Client: The target is a DUF7673 family protein from Pseudomonadota.

Target sequence: MAHLIEQMAYVGQTPWHGLGNQLSACKSTKGAEALTRLITIAKRDTGQSKRVADFLLSWWNATSCGGFDLTDLWSVDAEIADDMLVVIGLIRETRAYPDTLGTEVHAQFKALVALWRPALCDA

Starting nanobody, numbered sequentially along the chain: QVQLAESGGGLVQAGGSLRLSCAASGRPVSKLGMGWFRQAPGKERDFVAGINPGGGNTYYADSVKGRFTITRDNYKNTLYLQMDSLKPEDTAVYYCKGVPGGGFGNDLGAVWGQGTLVTVSS

Folding the sequences together gives this model.
């Protein structure tokens, strides 16, 4: 895991050298765990996976990726909705976009853009 | 739509100070992920400092921590980089970056200024 994180830090278009892994420094591990679960779900090819991706990408870049319809909380499993609420708490606590939470989180969000917003990845 | 214009570069002796300005138009700086990047001759563009739109969390490359300070003036719609204790290795073209609706490391919709040259003589 750690060597993958370091490897991914050197791949991005904008250099991120000198930034630490901000997610591992977060005081709330529940937020980090909930985020990890949501990212995993968002990579699946289901209707609720799309709604989880919409949630995460609205945090990443709402202007380019779109916002999140709050009533989609009614259209995901209860444990997924609970994790969304925990991640809202993480966002409130950190006051940070995902790209500053660590190289792994940054890479995972870029993967979600490629999966769910592929038109934004064309050169 | 969003436009950025850097100013404040110049020649300065080692140990000196400069303040760079990045005037933004088309969108409030409070709604932009913003950062400073620099490119020395023959090198890749490197991150220097960034600031989040919500709450003003600041981030610095290790090479500039304690010497550089990024600030944002919402009324003048301007981003600043205060550079103190300058070293010859700080010599570079400094670029301002703005990202509508995302953090300063996000490339989606990113806008760059044209750059301002900082030369630090020994």
């Amino acid at each position: 895991m750690a060597h993958l994180i370091e490897q991914m830090a050197y791949v991005g278009q904008t250099p991120w050298h000198g930034l630490g892994n901000q997610l591992s420094a977060c005081k709330s591990t529940k937020g980090a765990e909930a985020l990890t679960r949501l990212i995993t779900i968002a990579k699946r090819d289901t209707g609720q996976s799309k709604r989880v991706a919409d949630f995460l990408l609205s945090w990443w870049n709402a202007t380019s990726c779109g916002g999140f319809d709050l009533t989609d909380l009614w259209s995901v499993d209860a444990e997924i909705a609970d994790d969304m609420l925990v991640v809202i708490g993480l966002i409130r606590e950190t006051r940070a976009y995902p790209d500053t939470l660590g190289t792994e989180v940054h890479a995972q969000f870029k993967a979600l853009v490629a999966l769910w917003r592929p038109a934004l990845c064309d050169a | 739509q969003v436009q950025l214009a850097e100013s404040g570069g110049g020649l300065v002796q080692a140990g000196g100070s400069l303040r760079l300005s990045c005037a933004a138009s088309g969108r409030p700086v409070s709604k932009l992920g913003m950062g400073w990047f620099r490119q020395a001759p023959g090198k890749e563009r490197d991150f220097v400092a960034g600031i989040n739109p919500g709450g003003g969390n600041t981030y610095y490359a290790d090479s500039v921590k304690g010497r550089f300070t990024i600030t944002r003036d919402n009324y003048k719609n301007t981003l600043y980089l205060q550079m103190d204790s300058l070293k010859p290795e700080d010599t570079a073209v400094y670029y301002c970056k703005g990202v509508p609706g995302g953090g300063f490391g996000n490339d989606l919709g990113a806008v760059w200024g044209q750059g301002t040259l900082v030369t630090v003589s020994s």

Consultant: The structures and binding effects here are all computed rather than measured, so they may be mistaken.

Client: Give a verdict on R27W in the binder: tighter, looser, or the same binding?

Consultant: About the same, by prediction. Neither arginine nor tryptophan makes a lasting target contact from this CDR1 position, which probably explains the indifference. The starting design remains the current lead.

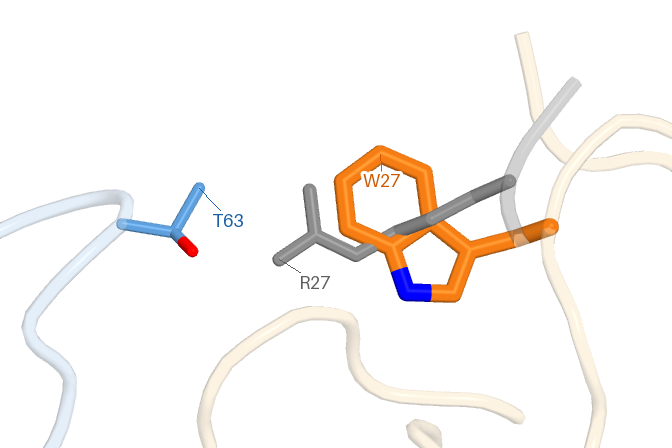
R27W near target T63, with the old side chain in gray, the new one in orange and the target in blue. Only one of the repeated predictions is pictured each time, with dashes for its possible hydrogen bonds; the text counts only contacts that most of the models share.

Client: Say we engineer in P53Y, G55R and N106F. Gain, loss, or no real change?

Consultant: A predicted loss. In the lead's CDR2, P53 rests against target Y97 and G55 grazes target R95. In CDR3, N106 lies against target W60 and hydrogen-bonds to its backbone. A phenylalanine side chain cannot make that bond, but the variant has no reliable pose and no single swap can be blamed.

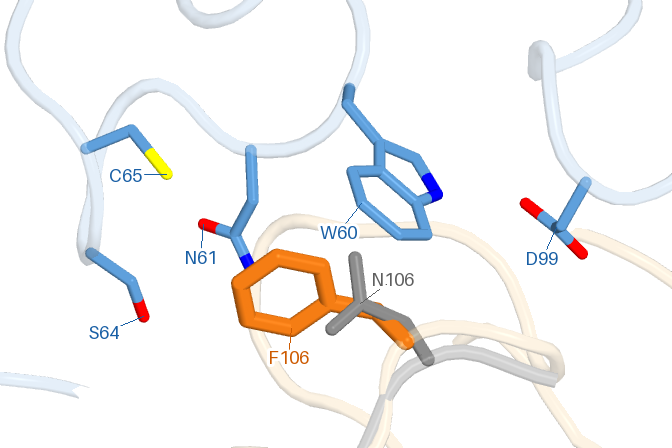
N106F with target W60, N61 and D99.

Client: Would you expect P100H to loosen the binder's hold?

Consultant: Yes, the modelled hold loosens. Binder P100, in CDR3, lightly brushes target N61 and T63. The histidine variant cannot be placed with confidence. Proline restricts the backbone, so its value may lie in shaping the loop.

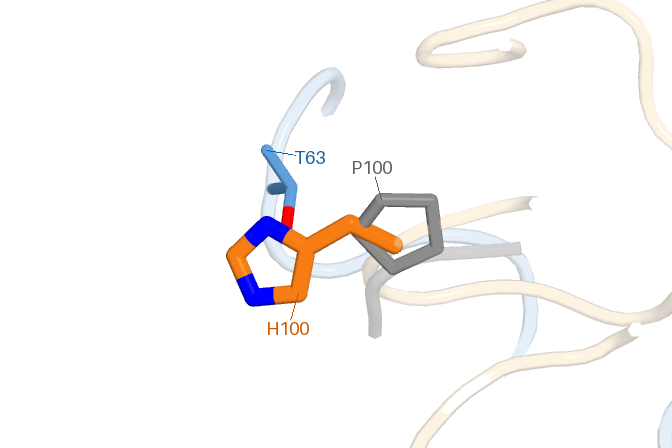
P100H beside target T63.

Client: Does G101N make the binder stickier?

Consultant: No, it is predicted to be far less sticky. This CDR3 glycine skims target W60, N61, A62, T63 and Y97. The variant's pose is uncertain, but such close surroundings suggest little room for a side chain.

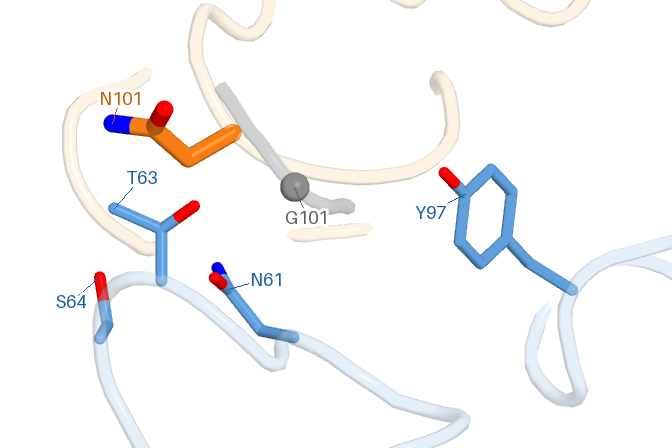
G101N among target N61, T63, S64 and Y97.

Client: What is the verdict on G105D: tighter, looser, or the same?

Consultant: Far looser in the prediction, with no dependable pose. The backbone of G105 in CDR3 hydrogen-bonds to target D99. Aspartate would put one negative charge near another, so repulsion is a plausible cause.

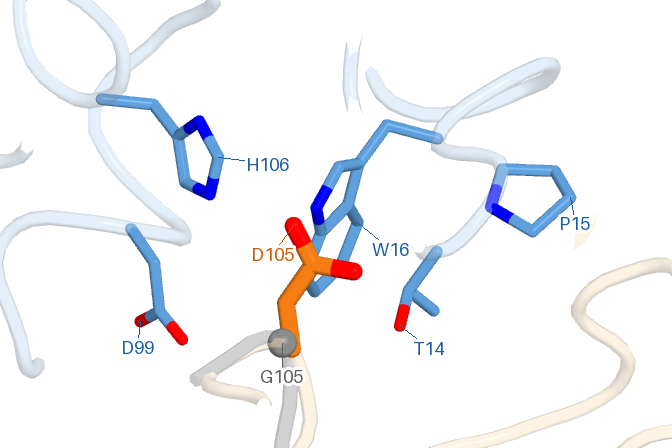
G105D laid onto the earlier design's pose, with target W16, D99 and H106.

Client: Suppose we combine Y59W, P100S and G101E. Gain, loss, or no real change?

Consultant: A loss, as computed. The lead's Y59, in CDR2, leans on target T100, while its P100 and G101 skirt target N61 and T63. The new contacts are unclear. Both CDR3 positions fare poorly in the single swaps, so this says little about tryptophan at 59.

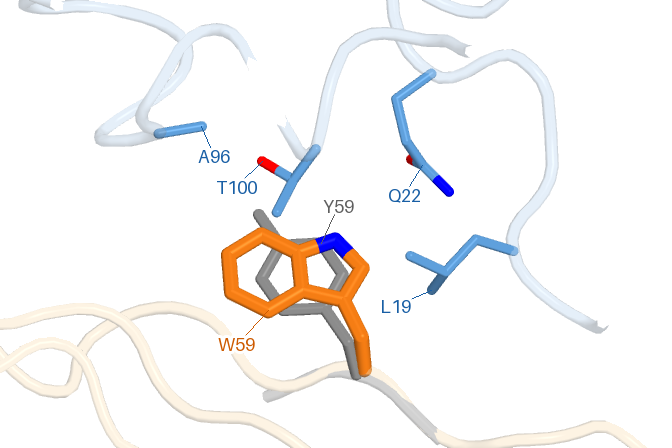
Y59W laid onto the earlier design's pose, with target L19, Q22 and T100.

Client: Would you expect P53K, G55L and N57D together to loosen the hold?

Consultant: No, the predicted hold is about unchanged. In CDR2, position 57 trades hydrogen bonds to the backbone of target T94 and R95 for packing and a salt bridge with R95. Meanwhile, K53 only grazes target Y97, where proline sits snugly, and L55 finds no steady partner. Gains and losses may cancel, and the current lead stays.

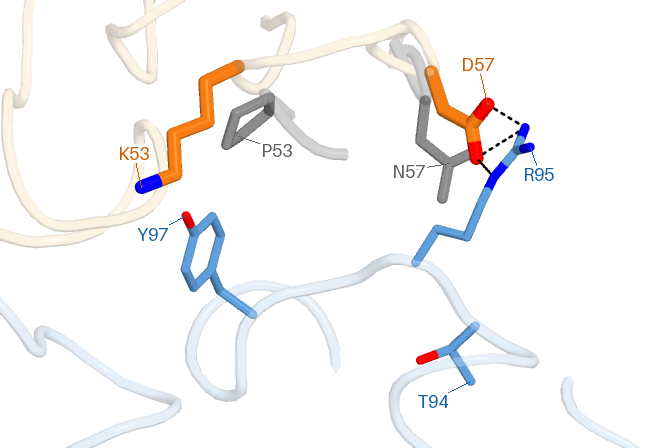
N57D and P53K with target T94, R95 and Y97.

Client: Is the binder stickier with F104W?

Consultant: No, less sticky, by prediction. F104 in CDR3 presses against target T100. Tryptophan is also aromatic, but its larger ring system may not fit there. Without a trustworthy pose, that remains an inference.

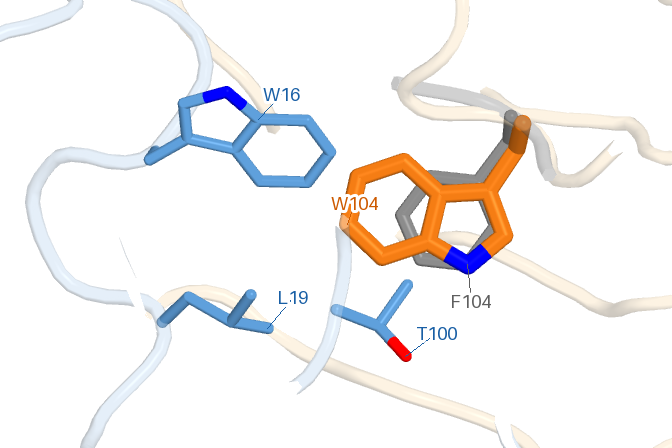
F104W with target W16, L19 and T100.

Client: Give a verdict on G105Y, N106S and L108I together: tighter, looser, or the same?

Consultant: Tighter, as modelled, and this variant becomes the current lead. In CDR3, Y105 keeps the backbone hydrogen bond to target D99 and adds packing against target W16, L19, D99 and H106. S106 gives up the bond to target W60 but stays against it, and its backbone bonds to D99. Binder P100 also gains a backbone hydrogen bond to target N61.

I108 touches target W60 and N61, losing leucine's backbone bond to N61 and its contacts with target S64, V113 and L120. The tyrosine ring covers surface that glycine cannot reach, which could explain the gain, but the three swaps share the credit. It also argues against bulk alone as the trouble with G105D.

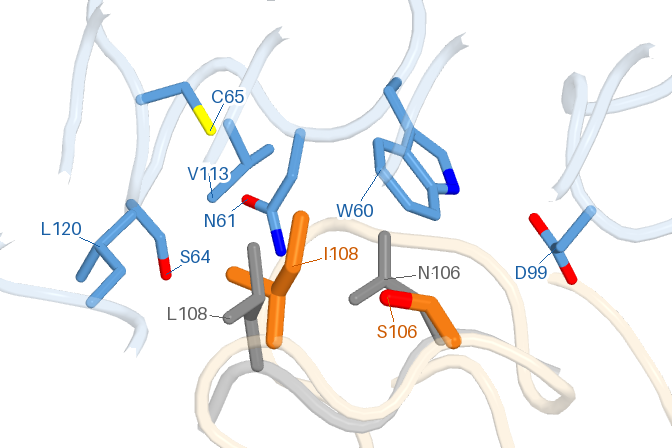
L108I and N106S with target W60, N61, D99, V113 and L120.

Client: Say we add P53F, G103A and Y105M to that lead. Gain, loss, or no real change?

Consultant: A large predicted loss, with no clear binding pose. The swaps remove the proline against target Y97, a CDR3 glycine skimming target W60, Y97 and D99, and the tyrosine ring beside target L19 and H106. Lost packing or crowding at 103 could each contribute.

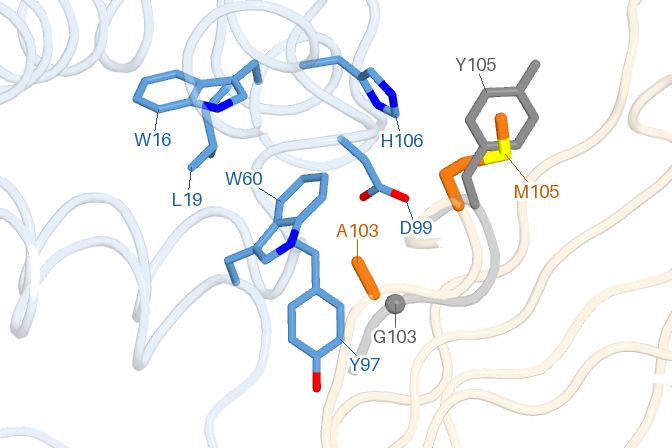
Y105M and G103A with target W16, L19, W60, Y97, D99 and H106.

Client: Would you expect N57D alone to loosen the hold?

Consultant: Yes, it is predicted to loosen. Binder N57 hydrogen-bonds to the backbone of target R95, whereas D57 hardly reaches that residue. Aspartate lacks the amide's hydrogen donor, which may be the cost. The salt bridge from the earlier triple swap is absent, so that pairing seems to depend on the surrounding sequence.

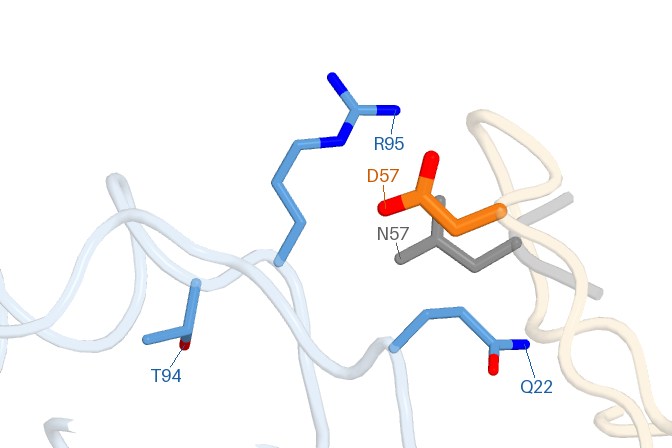
N57D with target Q22, T94 and R95.

Client: Does T58W make the binder stickier?

Consultant: Yes, stickier in the prediction, and the swap joins the current lead. Threonine at this CDR2 position has no steady target contact, while tryptophan settles against target P15. Aromatic faces pair well with proline rings, and that contact apparently outweighs the loss of packing between binder Y59 and target Q22.

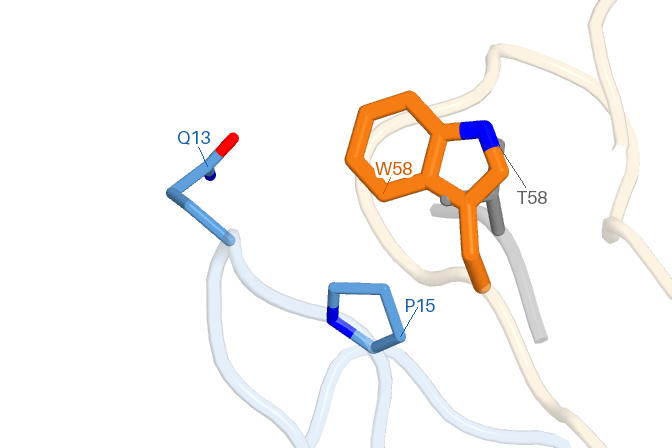
T58W with target Q13 and P15.

Client: Your verdict on G103L: tighter, looser, or the same?

Consultant: Far looser, as computed. Binder G103 lies just within reach of target W60, Y97 and D99, and the leucine variant finds no convincing placement. A branched side chain may crowd those residues or disturb a bend in CDR3 that glycine allows.

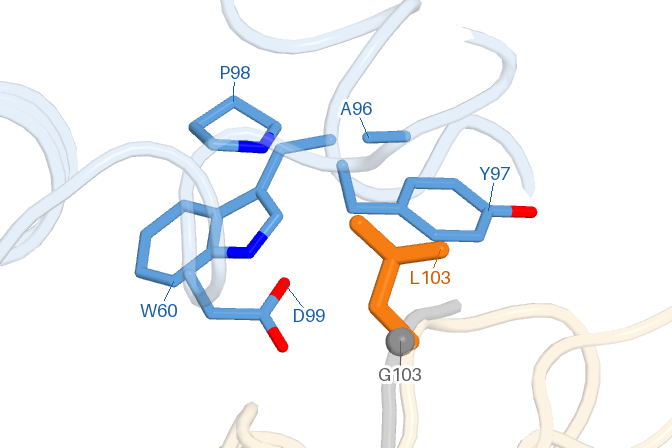
G103L laid onto the earlier design's pose, with target W60, Y97 and D99.

Client: Suppose we introduce G101A. Gain, loss, or no real change?

Consultant: A large loss is predicted, and the pose becomes uncertain. Alanine adds only a methyl group where the binder passes target W60 through T63 and Y97. Since asparagine also fares badly, the position probably needs glycine's tiny size or its backbone freedom.

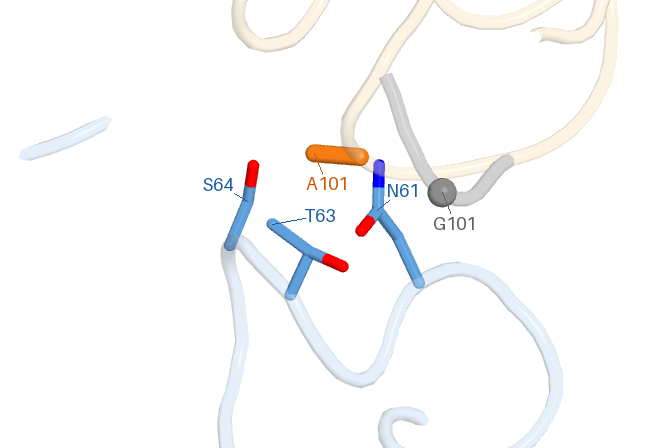
G101A laid onto the earlier design's pose, with target N61, T63 and S64.

Client: Would you expect Y59N, G103A and I108F to loosen the hold?

Consultant: Yes, the modelled hold loosens greatly. In the lead, Y59 both rests on and hydrogen-bonds to target T100, I108 sits against target W60, and G103 brushes target W60, Y97 and D99. The replacements cannot be located reliably. G103A is a suspect, given G103L, but shrinking 59 or enlarging 108 may matter too.

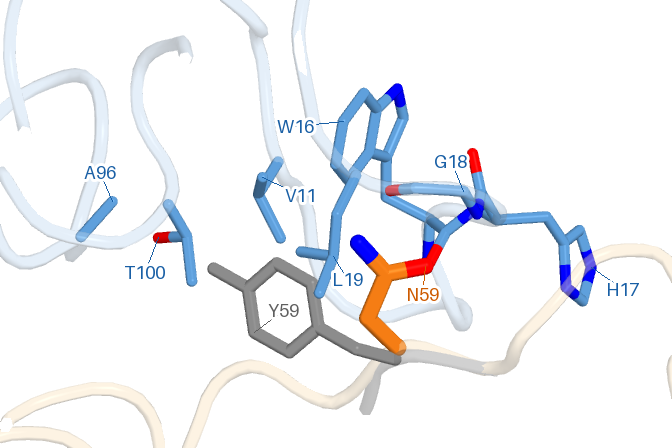
Y59N laid onto the earlier design's pose, with target L19, A96 and T100.

Client: Do N57L, F104L and Y105Q make the binder stickier?

Consultant: No, far less sticky by prediction, and without a settled pose. Leucine's side chain cannot reproduce N57's bond to the backbone of target R95. The other swaps strip away the binder's aromatic rings against target T100, L19, D99 and H106. Their separate costs are unknown.

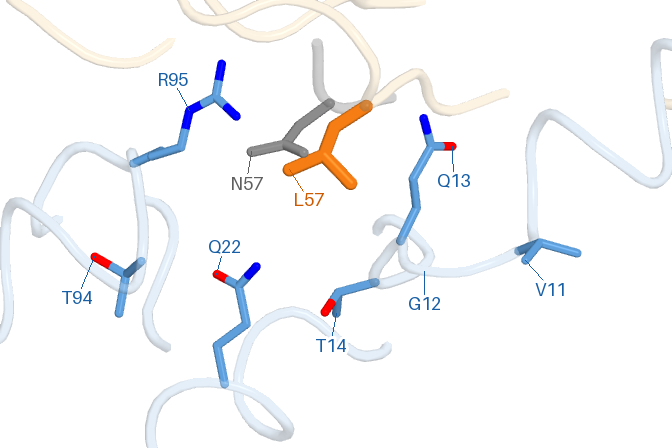
N57L with target Q22, T94 and R95.

Client: Give a verdict on N52D, G56Q and W58Y: tighter, looser, or the same?

Consultant: Far looser, as modelled. In the lead's CDR2, N52 lies against target Y97, W58 covers target P15, and G56 has no lasting contact. A new charge, a stiffer loop or a smaller ring could each hurt, but with no credible pose the contacts cannot say which.

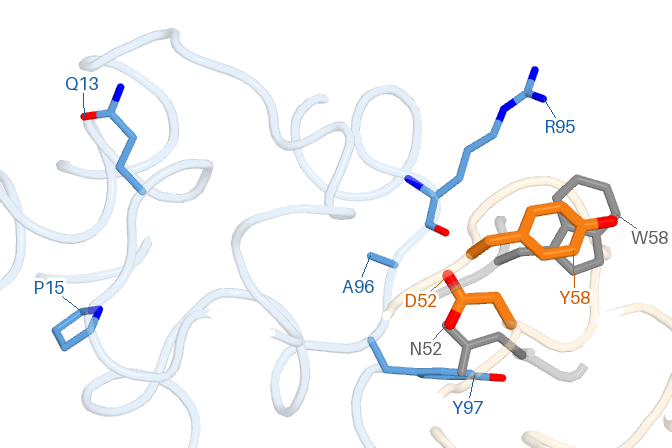
W58Y and N52D with target P15, R95 and Y97.

Client: Which design comes out best overall?

Consultant: The one carrying T58W, G105Y, N106S and L108I. It is predicted to bind far better than the starting nanobody, with moderate confidence in its modelled interface.

Final sequence: QVQLAESGGGLVQAGGSLRLSCAASGRPVSKLGMGWFRQAPGKERDFVAGINPGGGNWYYADSVKGRFTITRDNYKNTLYLQMDSLKPEDTAVYYCKGVPGGGFYSDIGAVWGQGTLVTVSS

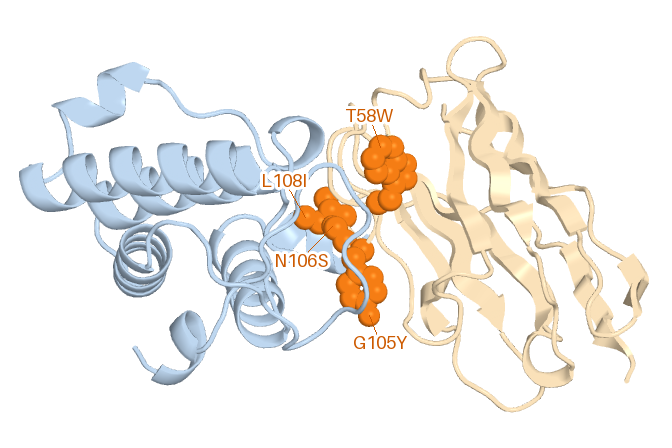
The whole final complex, with the target in pale blue, the binder in pale orange and the side chains that differ from the start as orange spheres.

Client: What does this target want from a binder?

Consultant: The predictions favor a CDR3 that combines aromatic packing with backbone hydrogen bonds. Binder F104 meets target T100, Y105 covers target L19, D99 and H106, and the small S106 and aliphatic I108 sit against target W60. The backbones of Y105 and S106 bond to target D99, and that of binder P100 to target N61. The changes at 105, 106 and 108 are supported only as a set.

In CDR2, they favor tryptophan at 58 against target P15, the only gain traced to a single swap, and a neutral amide at 57 for the backbone of target R95. Binder N52 and P53 lie against target Y97, Y59 supplies packing and a hydrogen bond to target T100, and framework F47 meets target L19.

They argue against replacing the glycines at 101 and 103, or putting histidine at 100, tryptophan at 104, or aspartate at 105 or alone at 57. Added bulk appears to pay where it reaches unused target surface, and to cost where the loop already runs close to the target with little room to spare.